Mutations in a nanobody designed against a Cannabis sativa SCP domain-containing protein

The target is an SCP domain-containing protein from Cannabis sativa, and the binder is a 116-residue nanobody (VHH).

Target sequence: MAKPQYFMSIKLLFILYTIKQSHQFDSNGENSLINVENPTKIFDYVSDSIYDVSHKKLCLNCIADSSLFLVAHNLARAKKGQLPLFWDARIARNARRWASQRKADCALQHSQSKGLGENIFWGGGSGWSPTDAVNLWAGEEKDYSYKDNSCVDGRMCGHYTQIVWRSTRRVGCSRVICDSGDTFIVCNYDPPGNYIGEKPY

Starting nanobody: QVQLQESGGGLVQAGGSLRLSCAASGNTLSINLMGWYRQAPGKEREFVAGIASDITKYADSVKGRFTISRDNAKNTVYLQMNSLKPEDTAVYYCAAISYSSEKRYWGQGTQVTVSS

Predicted starting complex, target first:
């Protein structure tokens, strides 16, 4: 009585979470395959029932990546007293579309998405995480001069200023492993930052 | 523009060591990331090691044997290769990337041959 009721409630919550994530990836138009062979321990308890009901593949790597991107962004923003960003599935779908187009050449090329800010990353090999990319971008703070609102010594600092841009509210990112085995990452931001003549804070 | 020049390749017995160097010249302040790739005969070029700021990455096949390092004063990146195996035989290429120019740069390569 109480034991079966408890198990059903936990399974229902987990089923709803799994279905929500599956629909998000399907609605993104990517048809991303979810590696469900190695789900969490909770998946082990409900694997057959949830898997049969959904018939959809769940992208656990996409879920983990989004959390890592968002946490790293919001840690950097908190250090500057900025409000946290929110993850946006439509923005993330735009980022994934662009990253997928780059799989063949892995070119360090901006998407030219209208109305969005953009940070891109390329790293040799497949070991670059969302956290690595965001931390490298945020580390450009050492090269940003607030007084002059400029990057020092001709260095790049625009990835940092976009991450901490006060009016930016939403972010969506994607990480792909290119055909070469290298890592390409793109994050898009709404509203965009880095307007000429404006400070990030 | 950035130019990359590798050196330090050669013939070595299995179990031996080599140190590769990659000197960068030109607009070196624009370089954000440097690394090493290799290409064995009949195989595709593959990542070996990379360095960006304080972060280093290694291919699984070389972890614990190879170490990448950088000397910013000399604009030079090194690859210390220990416990070399015949499977490490390849042409080793230095690579660099500049986000501001949106370009990747490649050296001409240096041959490493590991005899059994």
């Amino acid at each position: 009585m109480a034991k079966p009721q408890y198990f059903m409630s936990i399974k229902l919550l987990f089923i709803l979470y799994t279905i929500k994530q599956s629909h998000q990836f399907d609605s993104n138009g990517e048809n991303s395959l979810i590696n469900v062979e190695n789900p969490t321990k909770i998946f082990d308890y409900v694997s057959d029932s949830i898997y049969d009901v959904s018939h959809k593949k769940l992208c656990l790597n996409c879920i983990a990546d989004s959390s890592l991107f968002l946490v790293a962004h919001n840690l950097a923003r908190a250090k500057k007293g900025q409000l946290p960003l929110f993850w946006d599935a439509r923005i993330a779908r735009n980022a994934r579309r662009w990253a997928s187009q780059r799989k063949a050449d892995c070119a360090l090329q901006h998407s030219q998405s209208k109305g969005l800010g953009e940070n891109i990353f390329w790293g040799g090999g497949s070991g670059w995480s969302p956290t690595d990319a965001v931390n490298l971008w945020a580390g450009e703070e050492k090269d940003y001069s607030y007084k002059d609102n400029s990057c020092v010594d001709g260095r790049m600092c625009g990835h940092y200023t976009q991450i901490v841009w006060r009016s930016t509210r939403r972010v969506g990112c994607s990480r792909v492993i290119c055909d070469s085995g290298d890592t390409f990452i793109v994050c898009n931001y709404d509203p965009p930052g880095n307007y000429i003549g404006e400070k990030p804070y | 523009q950035v130019q990359l020049q590798e050196s330090g390749g050669g013939l070595v017995q299995a179990g031996g060591s080599l140190r590769l160097s990659c000197a960068a010249s030109g607009n070196t302040l624009s370089i954000n990331l440097m690394g090493w790739y290799r290409q064995a005969p009949g195989k595709e070029r593959e990542f070996v090691a990379g360095i960006a700021s304080d972060i280093t990455k290694y291919a699984d096949s070389v972890k614990g044997r190879f170490t990448i390092s950088r000397d910013n004063a000399k604009n030079t990146v090194y690859l210390q290769m220990n416990s070399l195996k015949p499977e490490d035989t390849a042409v080793y290429y230095c690579a660099a990337i500049s986000y501001s120019s949106e370009k990747r740069y490649w050296g001409q390569g240096t041959q490493v041959t590991v005899s059994s």

Numbering is sequential along each chain and follows no antibody scheme. The target site includes strand residues Ile120 to Gly123 and Asp182, and helical residues Asp132, Leu136, Trp137 and His159. Around them lie loops carrying Cys106 to Leu108, Gly124 to Trp128, and Asp153 to Met156.

In the starting design, binder Leu33 (CDR1) and Ala52, Ile55 and Lys57 (CDR2) gather around target Trp128. Ile97, Tyr99 and Arg104 (CDR3) all contact target Trp122, while framework Tyr37 reaches target Asp182 and framework Phe47 lies against target Gly124 and Gly125. All structures and effects described here come from computation, not from experiment.

Each candidate is built on the best design so far and compared with it. Mutations are always in the binder.

1. The model suggests that L29F leaves affinity about where it was. In CDR1, Leu29 only grazes target Asp153 and Arg155, whereas Phe29 packs against Arg155. An aromatic ring can lie along an arginine side chain, but this contact appears to add little, and the starting design is retained.

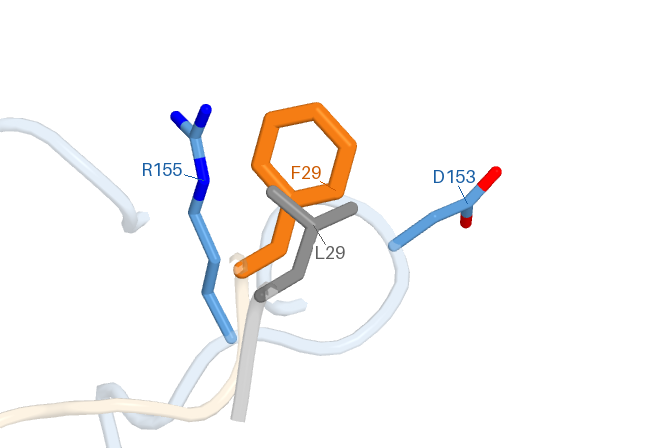
L29F beside target Asp153 and Arg155, with the old side chain in gray, the new one in orange and target residues in blue. Dashes in these pictures mark polar contacts in a single prediction; the discussion ignores those that don't recur across predictions.

2. The S98F variant is predicted to bind less strongly than the best design so far. Ser98 in CDR3 brushes target Leu108, and Phe98 finds no stable partner. Binder Glu102 gains contacts with target Leu108 and His110, but binder Tyr99 loses its packing on target Phe121 and its hydrogen bond to the Trp122 backbone. The bulky ring may rearrange the loop without contributing anything itself. The mutation is dropped.

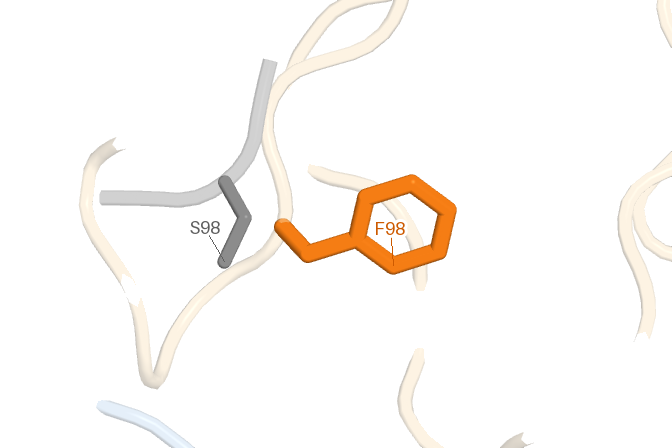
S98F, with no target residue near enough to be drawn.

3. Consider L29D, L33F, I97G and E102S together: predicted affinity is neither raised nor lowered. Phe33 extends the contact of Leu33 from target Trp128 to Trp122 and Gly124, and Ser102 hydrogen-bonds to the target Leu108 backbone. Asp29 and Gly97 make no lasting contact, so the packing of Ile97 on target Leu108 and Trp122 disappears. Binder Tyr99 gains target Leu136 but loses Leu108, His159 and its bond to Trp122. Gains and losses may cancel, and the set is not kept.

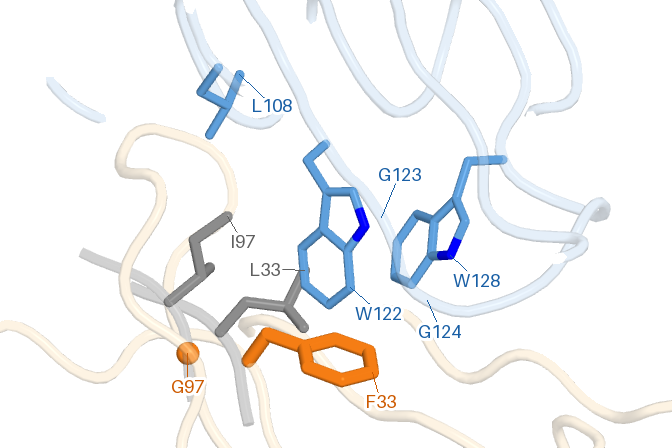
L33F and I97G with target Leu108, Trp122, Gly123, Gly124 and Trp128.

4. With L33F alone, binding rises according to the model. Leu33 packs only against target Trp128, while Phe33 also reaches Trp122 and Gly124. Glycine leaves the backbone exposed between the target tryptophans, and the broad ring probably covers this surface better than leucine does. This candidate becomes the best design so far.

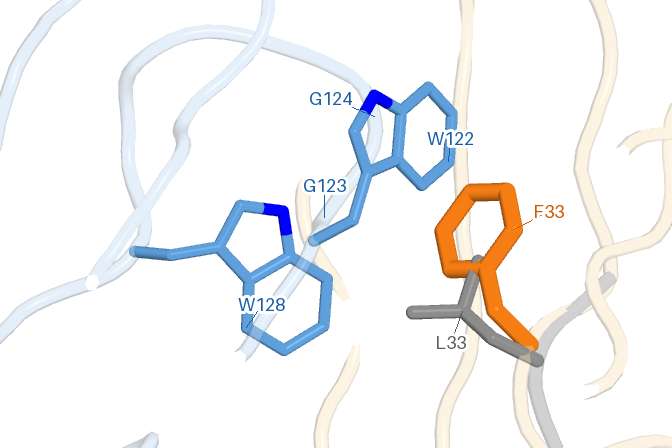
L33F with target Trp122, Gly123, Gly124 and Trp128.

5. The model indicates that E102S leaves affinity essentially unchanged. Glu102 in CDR3 makes only glancing contact with target Leu108, Gln109 and His110. The short, uncharged Ser102 forms a hydrogen bond to the Leu108 backbone, which may do little more than replace a bond to water. The mutation is not adopted here.

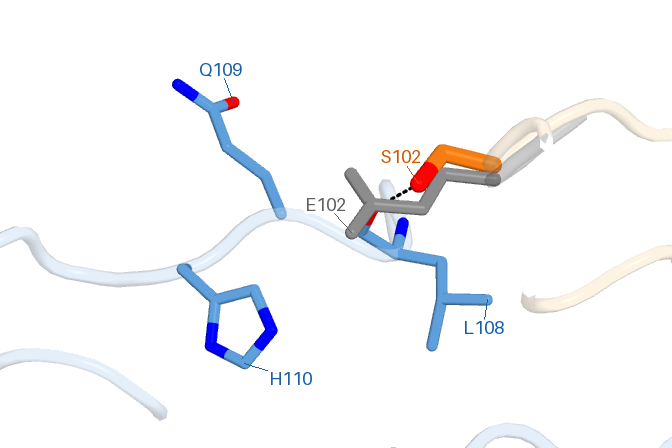
E102S with target Leu108, Gln109 and His110.

6. L29F, now on the Phe33 background, is expected to bind about as strongly as the best design so far. Leucine and phenylalanine both merely skim target Asp153, Gly154 and Arg155. Position 29 seems too peripheral for added bulk to matter, and Leu29 stays.

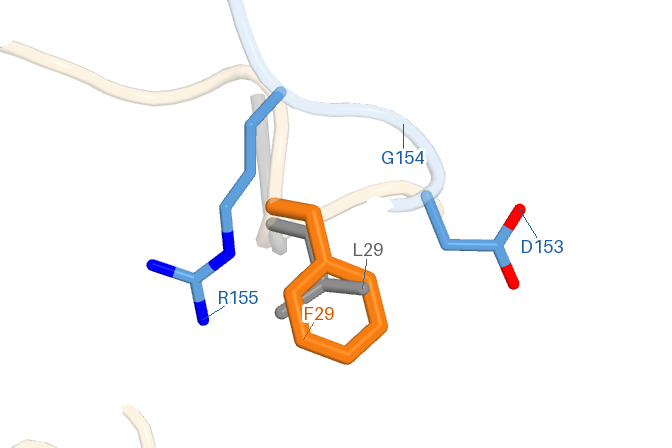
L29F with target Asp153, Gly154 and Arg155.

7. The next candidate combines L29M, F33Q, I55V and E102L, and its computed affinity is neither higher nor lower. Gln33 gives up target Trp128 but still packs against Trp122 and hydrogen-bonds to the backbone of Trp122 and Gly124. The shorter Val55 keeps target Trp128 and loses Asp132 and Leu136. Met29 settles on target Gly154 and Arg155, Leu102 on target Leu108 and His110, and binder Tyr37 on target Trp122. Backbone hydrogen bonds may substitute for ring packing at position 33, although the other mutations could be compensating. None is carried forward.

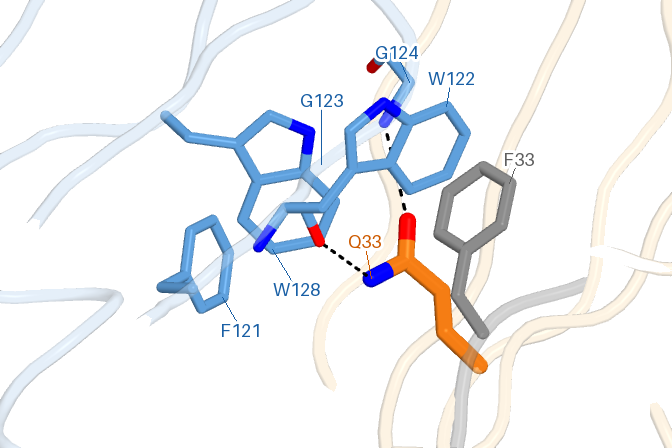
F33Q with target Phe121, Trp122, Gly123, Gly124 and Trp128.

8. With L29F, I97G, E102S and R104P, predicted binding rises. Phe29 now rests on target Gly154 and Arg155, while Gly97 retains only a trace of contact with target Trp122. Ser102 forms a main-chain hydrogen bond with the target Leu108 backbone. Pro104 keeps the packing of Arg104 on target Trp122 but loses its bonds to the Asp105 and Cys106 backbone. Binder Tyr99 moves from target Phe121 and Trp122 to Ile120, where it packs and bonds to the backbone.

A flexible glycine and a rigid proline may together let CDR3 settle differently. L29F and E102S are neutral singly, but I97G and R104P are not isolated, so the gain belongs to the combination. All four are carried forward in the new best design so far.

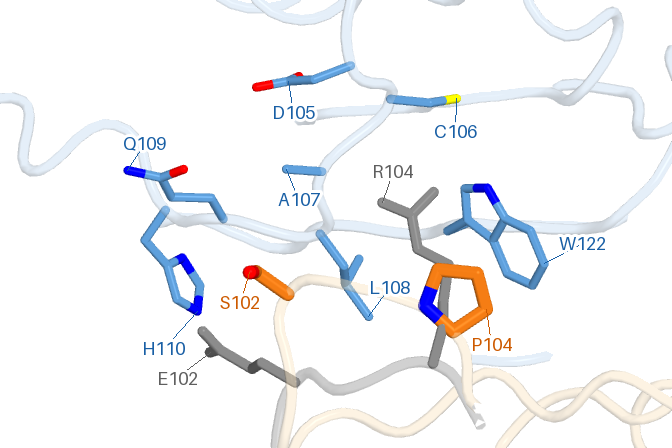
R104P and E102S with target Asp105 to His110 and Trp122.

9. The model suggests that F33V leaves affinity near its previous level. Phe33 covers target Trp122, Gly123, Gly124 and Trp128, while Val33 keeps Gly123 and Trp128 and picks up Phe121. An aromatic ring is therefore not essential in this background, perhaps because the compact, branched valine finds a different nonpolar fit. Phe33 is retained.

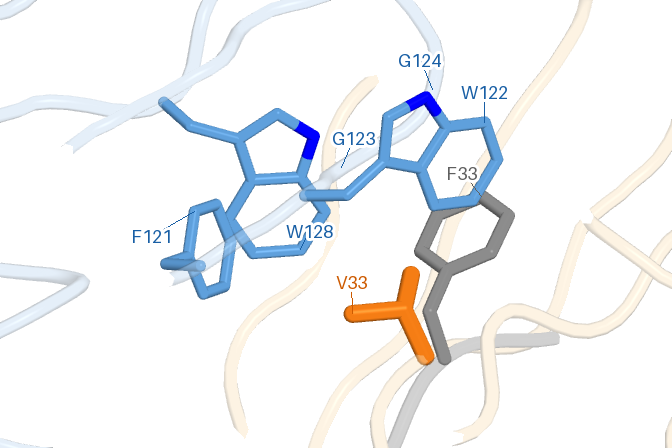
F33V with target Phe121 to Gly124 and Trp128.

10. The variant carrying F33Y, G50A, A52G and I55V is predicted to bind far less strongly than the best design so far. The model cannot place it reliably, so its contacts are unknown. Beforehand, Phe33, Ala52 and Ile55 all pack against target Trp128, the latter two also reach Leu136, and Gly50 has no persistent contact. Trimming CDR2 while adding a hydroxyl at 33 and a methyl at 50 may spoil this fit, but no single cause can be assigned. The set is discarded.

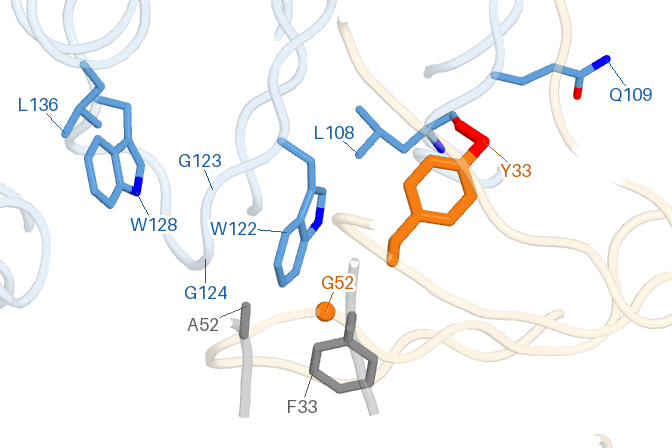
F33Y and A52G with target residues including Trp122, Gly124, Trp128 and Leu136.

11. Consider F33L, A52D, G97Y and Y99G: predicted affinity is sharply lowered. No dependable binding pose emerges. Asp52 puts a charge where alanine meets target Trp128 and Leu136, and Gly99 removes the ring that contacts target Leu108, Ile120, Met156 and His159. Leu33 reverses an earlier gain, and Tyr97 adds bulk close to target Trp122. Any of these could contribute, and none is kept.

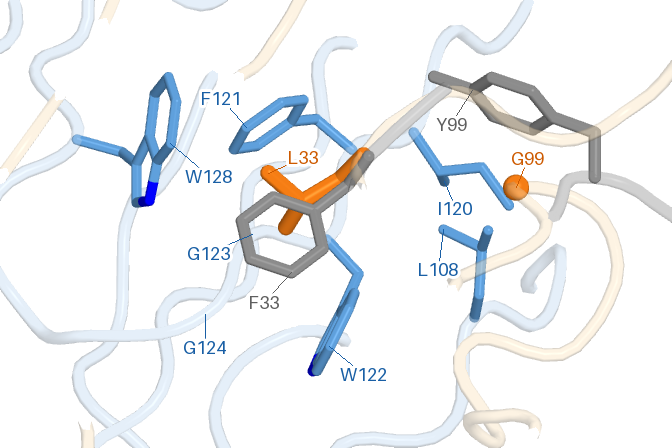
Y99G and F33L, laid onto the earlier design's pose, with target Leu108, Ile120 to Gly124 and Trp128.

12. With A52F, binding holds steady in the model. Phe52 keeps the contacts of alanine with target Trp128 and Leu136 and adds Phe121, so this nonpolar patch has room for a ring. However, binder Ile55 loses target Asp132, and binder Tyr99 loses target Leu108 and its bond to Ile120. These losses plausibly offset the extra packing, and Ala52 stays.

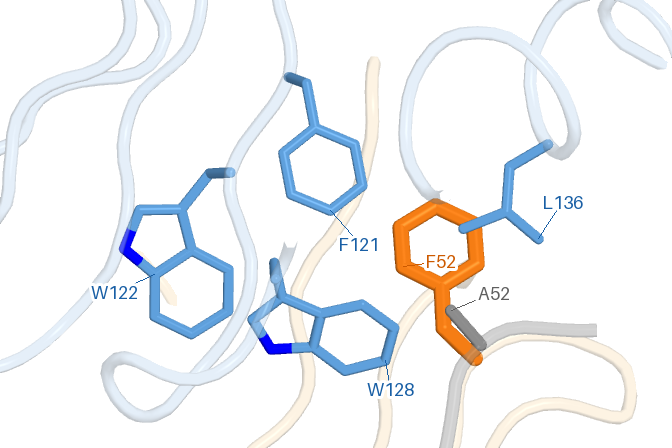
A52F with target Phe121, Trp122, Trp128 and Leu136.

13. The model suggests that F29K, F33V, A52S and Y99P leave affinity far lower than before. The binder again has no trustworthy placement. Lys29 would bring a positive charge toward target Arg155, and Ser52 a hydroxyl toward target Trp128 and Leu136. Pro99 removes the tyrosine contacts around target Ile120 and constrains the CDR3 backbone. Since F33V is tolerated alone, the other mutations or their combination are the likelier cause. The candidate is rejected.

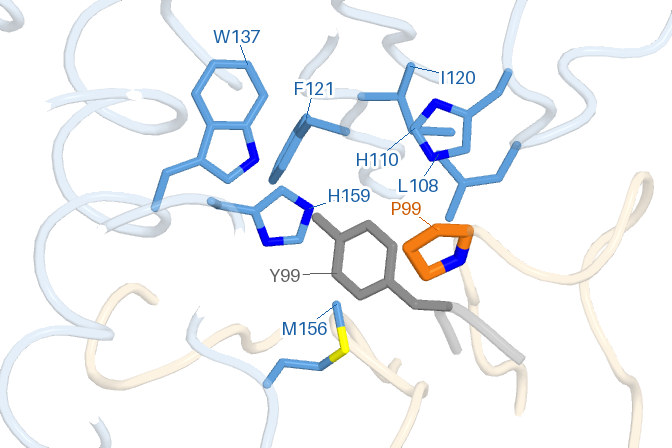
Y99P with target residues including Leu108, Ile120, Phe121, Met156 and His159.

14. The S102L variant appears, in the model, to bind about as strongly as the best design so far. Leu102 preserves the main-chain hydrogen bond to target Leu108, which needs no particular side chain. It adds packing on target Gln109, while binder Tyr99 loses packing on target Ile120. Ser102 is retained.

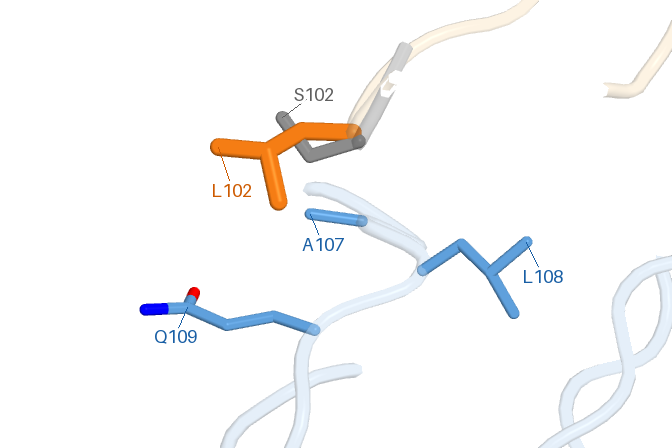
S102L with target Ala107, Leu108 and Gln109.

15. Taken together, F29N, F33R, A52I and Y99R greatly lower the predicted affinity. The binder shifts on the target, and Ser102 loses its bond to target Leu108. Asn29 leaves target Gly154 and Arg155, Arg33 holds only target Trp122 through packing and a backbone bond, and Ile52 packs on target Phe121, Trp128 and Leu136.

Arg99 abandons target Leu108, Ile120 and His159, but keeps Met156 and bonds to its backbone. It forms a salt bridge with target Glu140 while lying near the like-charged Lys142. The new polar contacts apparently fail to repay the lost packing, though the mutations cannot be judged separately. The set is dropped.

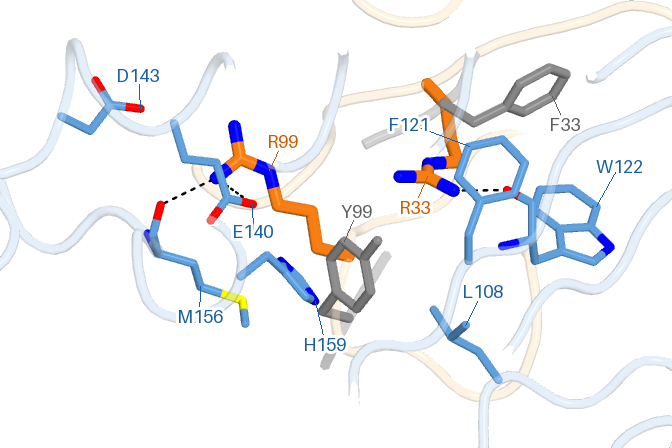
Y99R and F33R with target residues including Leu108, Trp122, Glu140, Met156 and His159.

16. With N32Q, computed binding holds steady. Asn32 in CDR1 hardly reaches target Phe121 and Trp122, whereas the longer Gln32 packs against Phe121 and hydrogen-bonds to the Trp122 backbone. The added contacts do not explain the flat result. Asn32 stays.

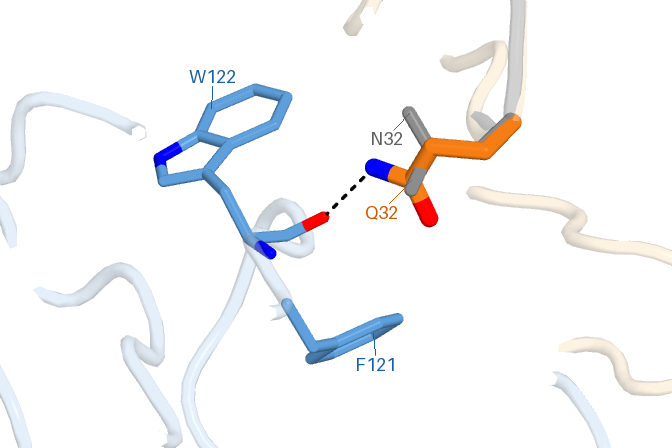
N32Q with target Phe121 and Trp122.

17. The model indicates that F29Y leaves affinity much as it was. Both rings pack against target Gly154 and Arg155, and the tyrosine hydroxyl gains no partner on the target. Phe29 is retained.

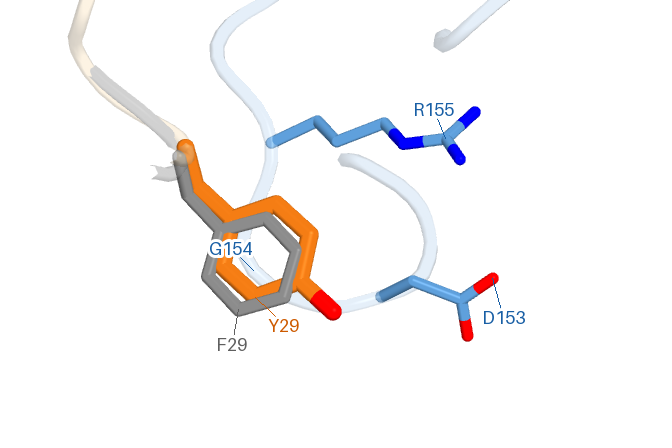
F29Y with target Asp153, Gly154 and Arg155.

18. The variant with S30T, G97S, Y99N and S102Y is predicted to bind about as strongly as the best design so far. Position 30 in CDR1 has no consistent target contact before or after. Asn99 keeps only target Met156, while Ser97 packs against target Trp122, and Tyr102 adds target Gln109 to the main-chain bond with Leu108. These gains may compensate for the lost ring. Tyr99 is thus replaceable in this context, and its loss alone may not explain candidates 11, 13 and 15. The set is not adopted.

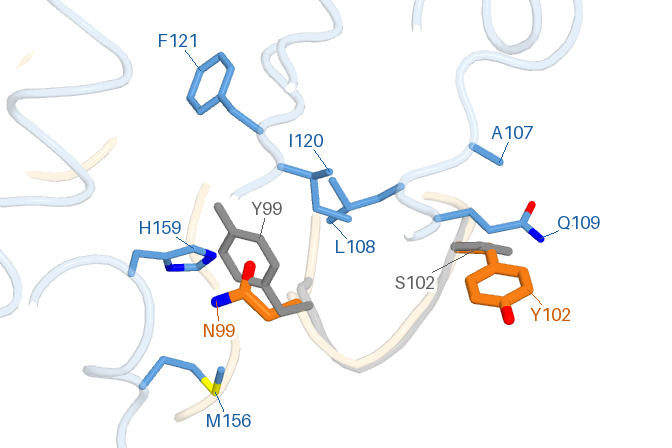
Y99N and S102Y with target residues including Leu108, Gln109, Ile120, Met156 and His159.

The best design overall is candidate 8, which differs from the start by L29F, L33F, I97G, E102S and R104P. It is predicted to bind far more strongly than the starting nanobody, and its interface is modelled with confidence.

Final nanobody: QVQLQESGGGLVQAGGSLRLSCAASGNTFSINFMGWYRQAPGKEREFVAGIASDITKYADSVKGRFTISRDNAKNTVYLQMNSLKPEDTAVYYCAAGSYSSSKPYWGQGTQVTVSS

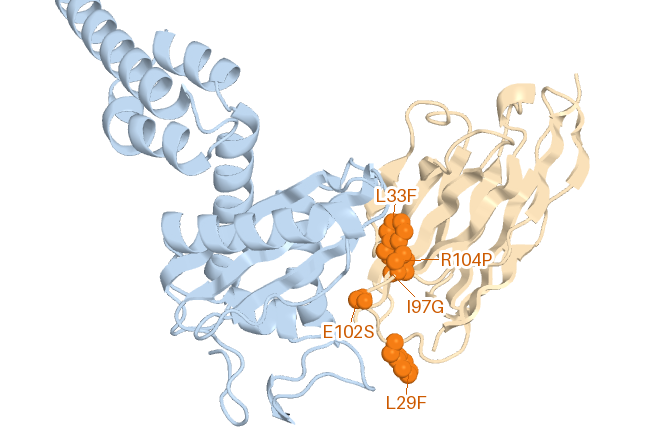
The whole final complex, with the target in pale blue, the binder in pale orange and the side chains that differ from the start as orange spheres.

The predictions favor a binder that covers the nonpolar surface around target Trp122, Trp128 and Leu136. Phenylalanine at binder position 33 gives the only gain traced to a single mutation, although valine matches it in the final background. Alanine or phenylalanine suits position 52, beside Ile55. Binder Lys57 forms a salt bridge with target Asp132, Tyr37 hydrogen-bonds to target Asp182, and Phe47 covers target Gly124 and Gly125. These three positions are never mutated, so their individual importance is untested.

In CDR3, the predictions favor Gly97 and Pro104 as part of a combination that places Tyr99 against target Leu108, Ile120, Met156 and His159. Position 102 bonds to target Leu108 through its main chain and accepts small or large side chains. Position 29 is also permissive, taking leucine, phenylalanine or tyrosine with little effect.

The predictions disfavor phenylalanine at position 98. They also disfavor changing positions 33 and 52 together with other residues, as happens in every large predicted loss. Those sets include glycine, serine or aspartate at 52, arginine at 33, and glycine, proline or arginine at 99. None of these is tested alone, but the safer course is to keep the contacts with the target tryptophans uncharged and closely packed.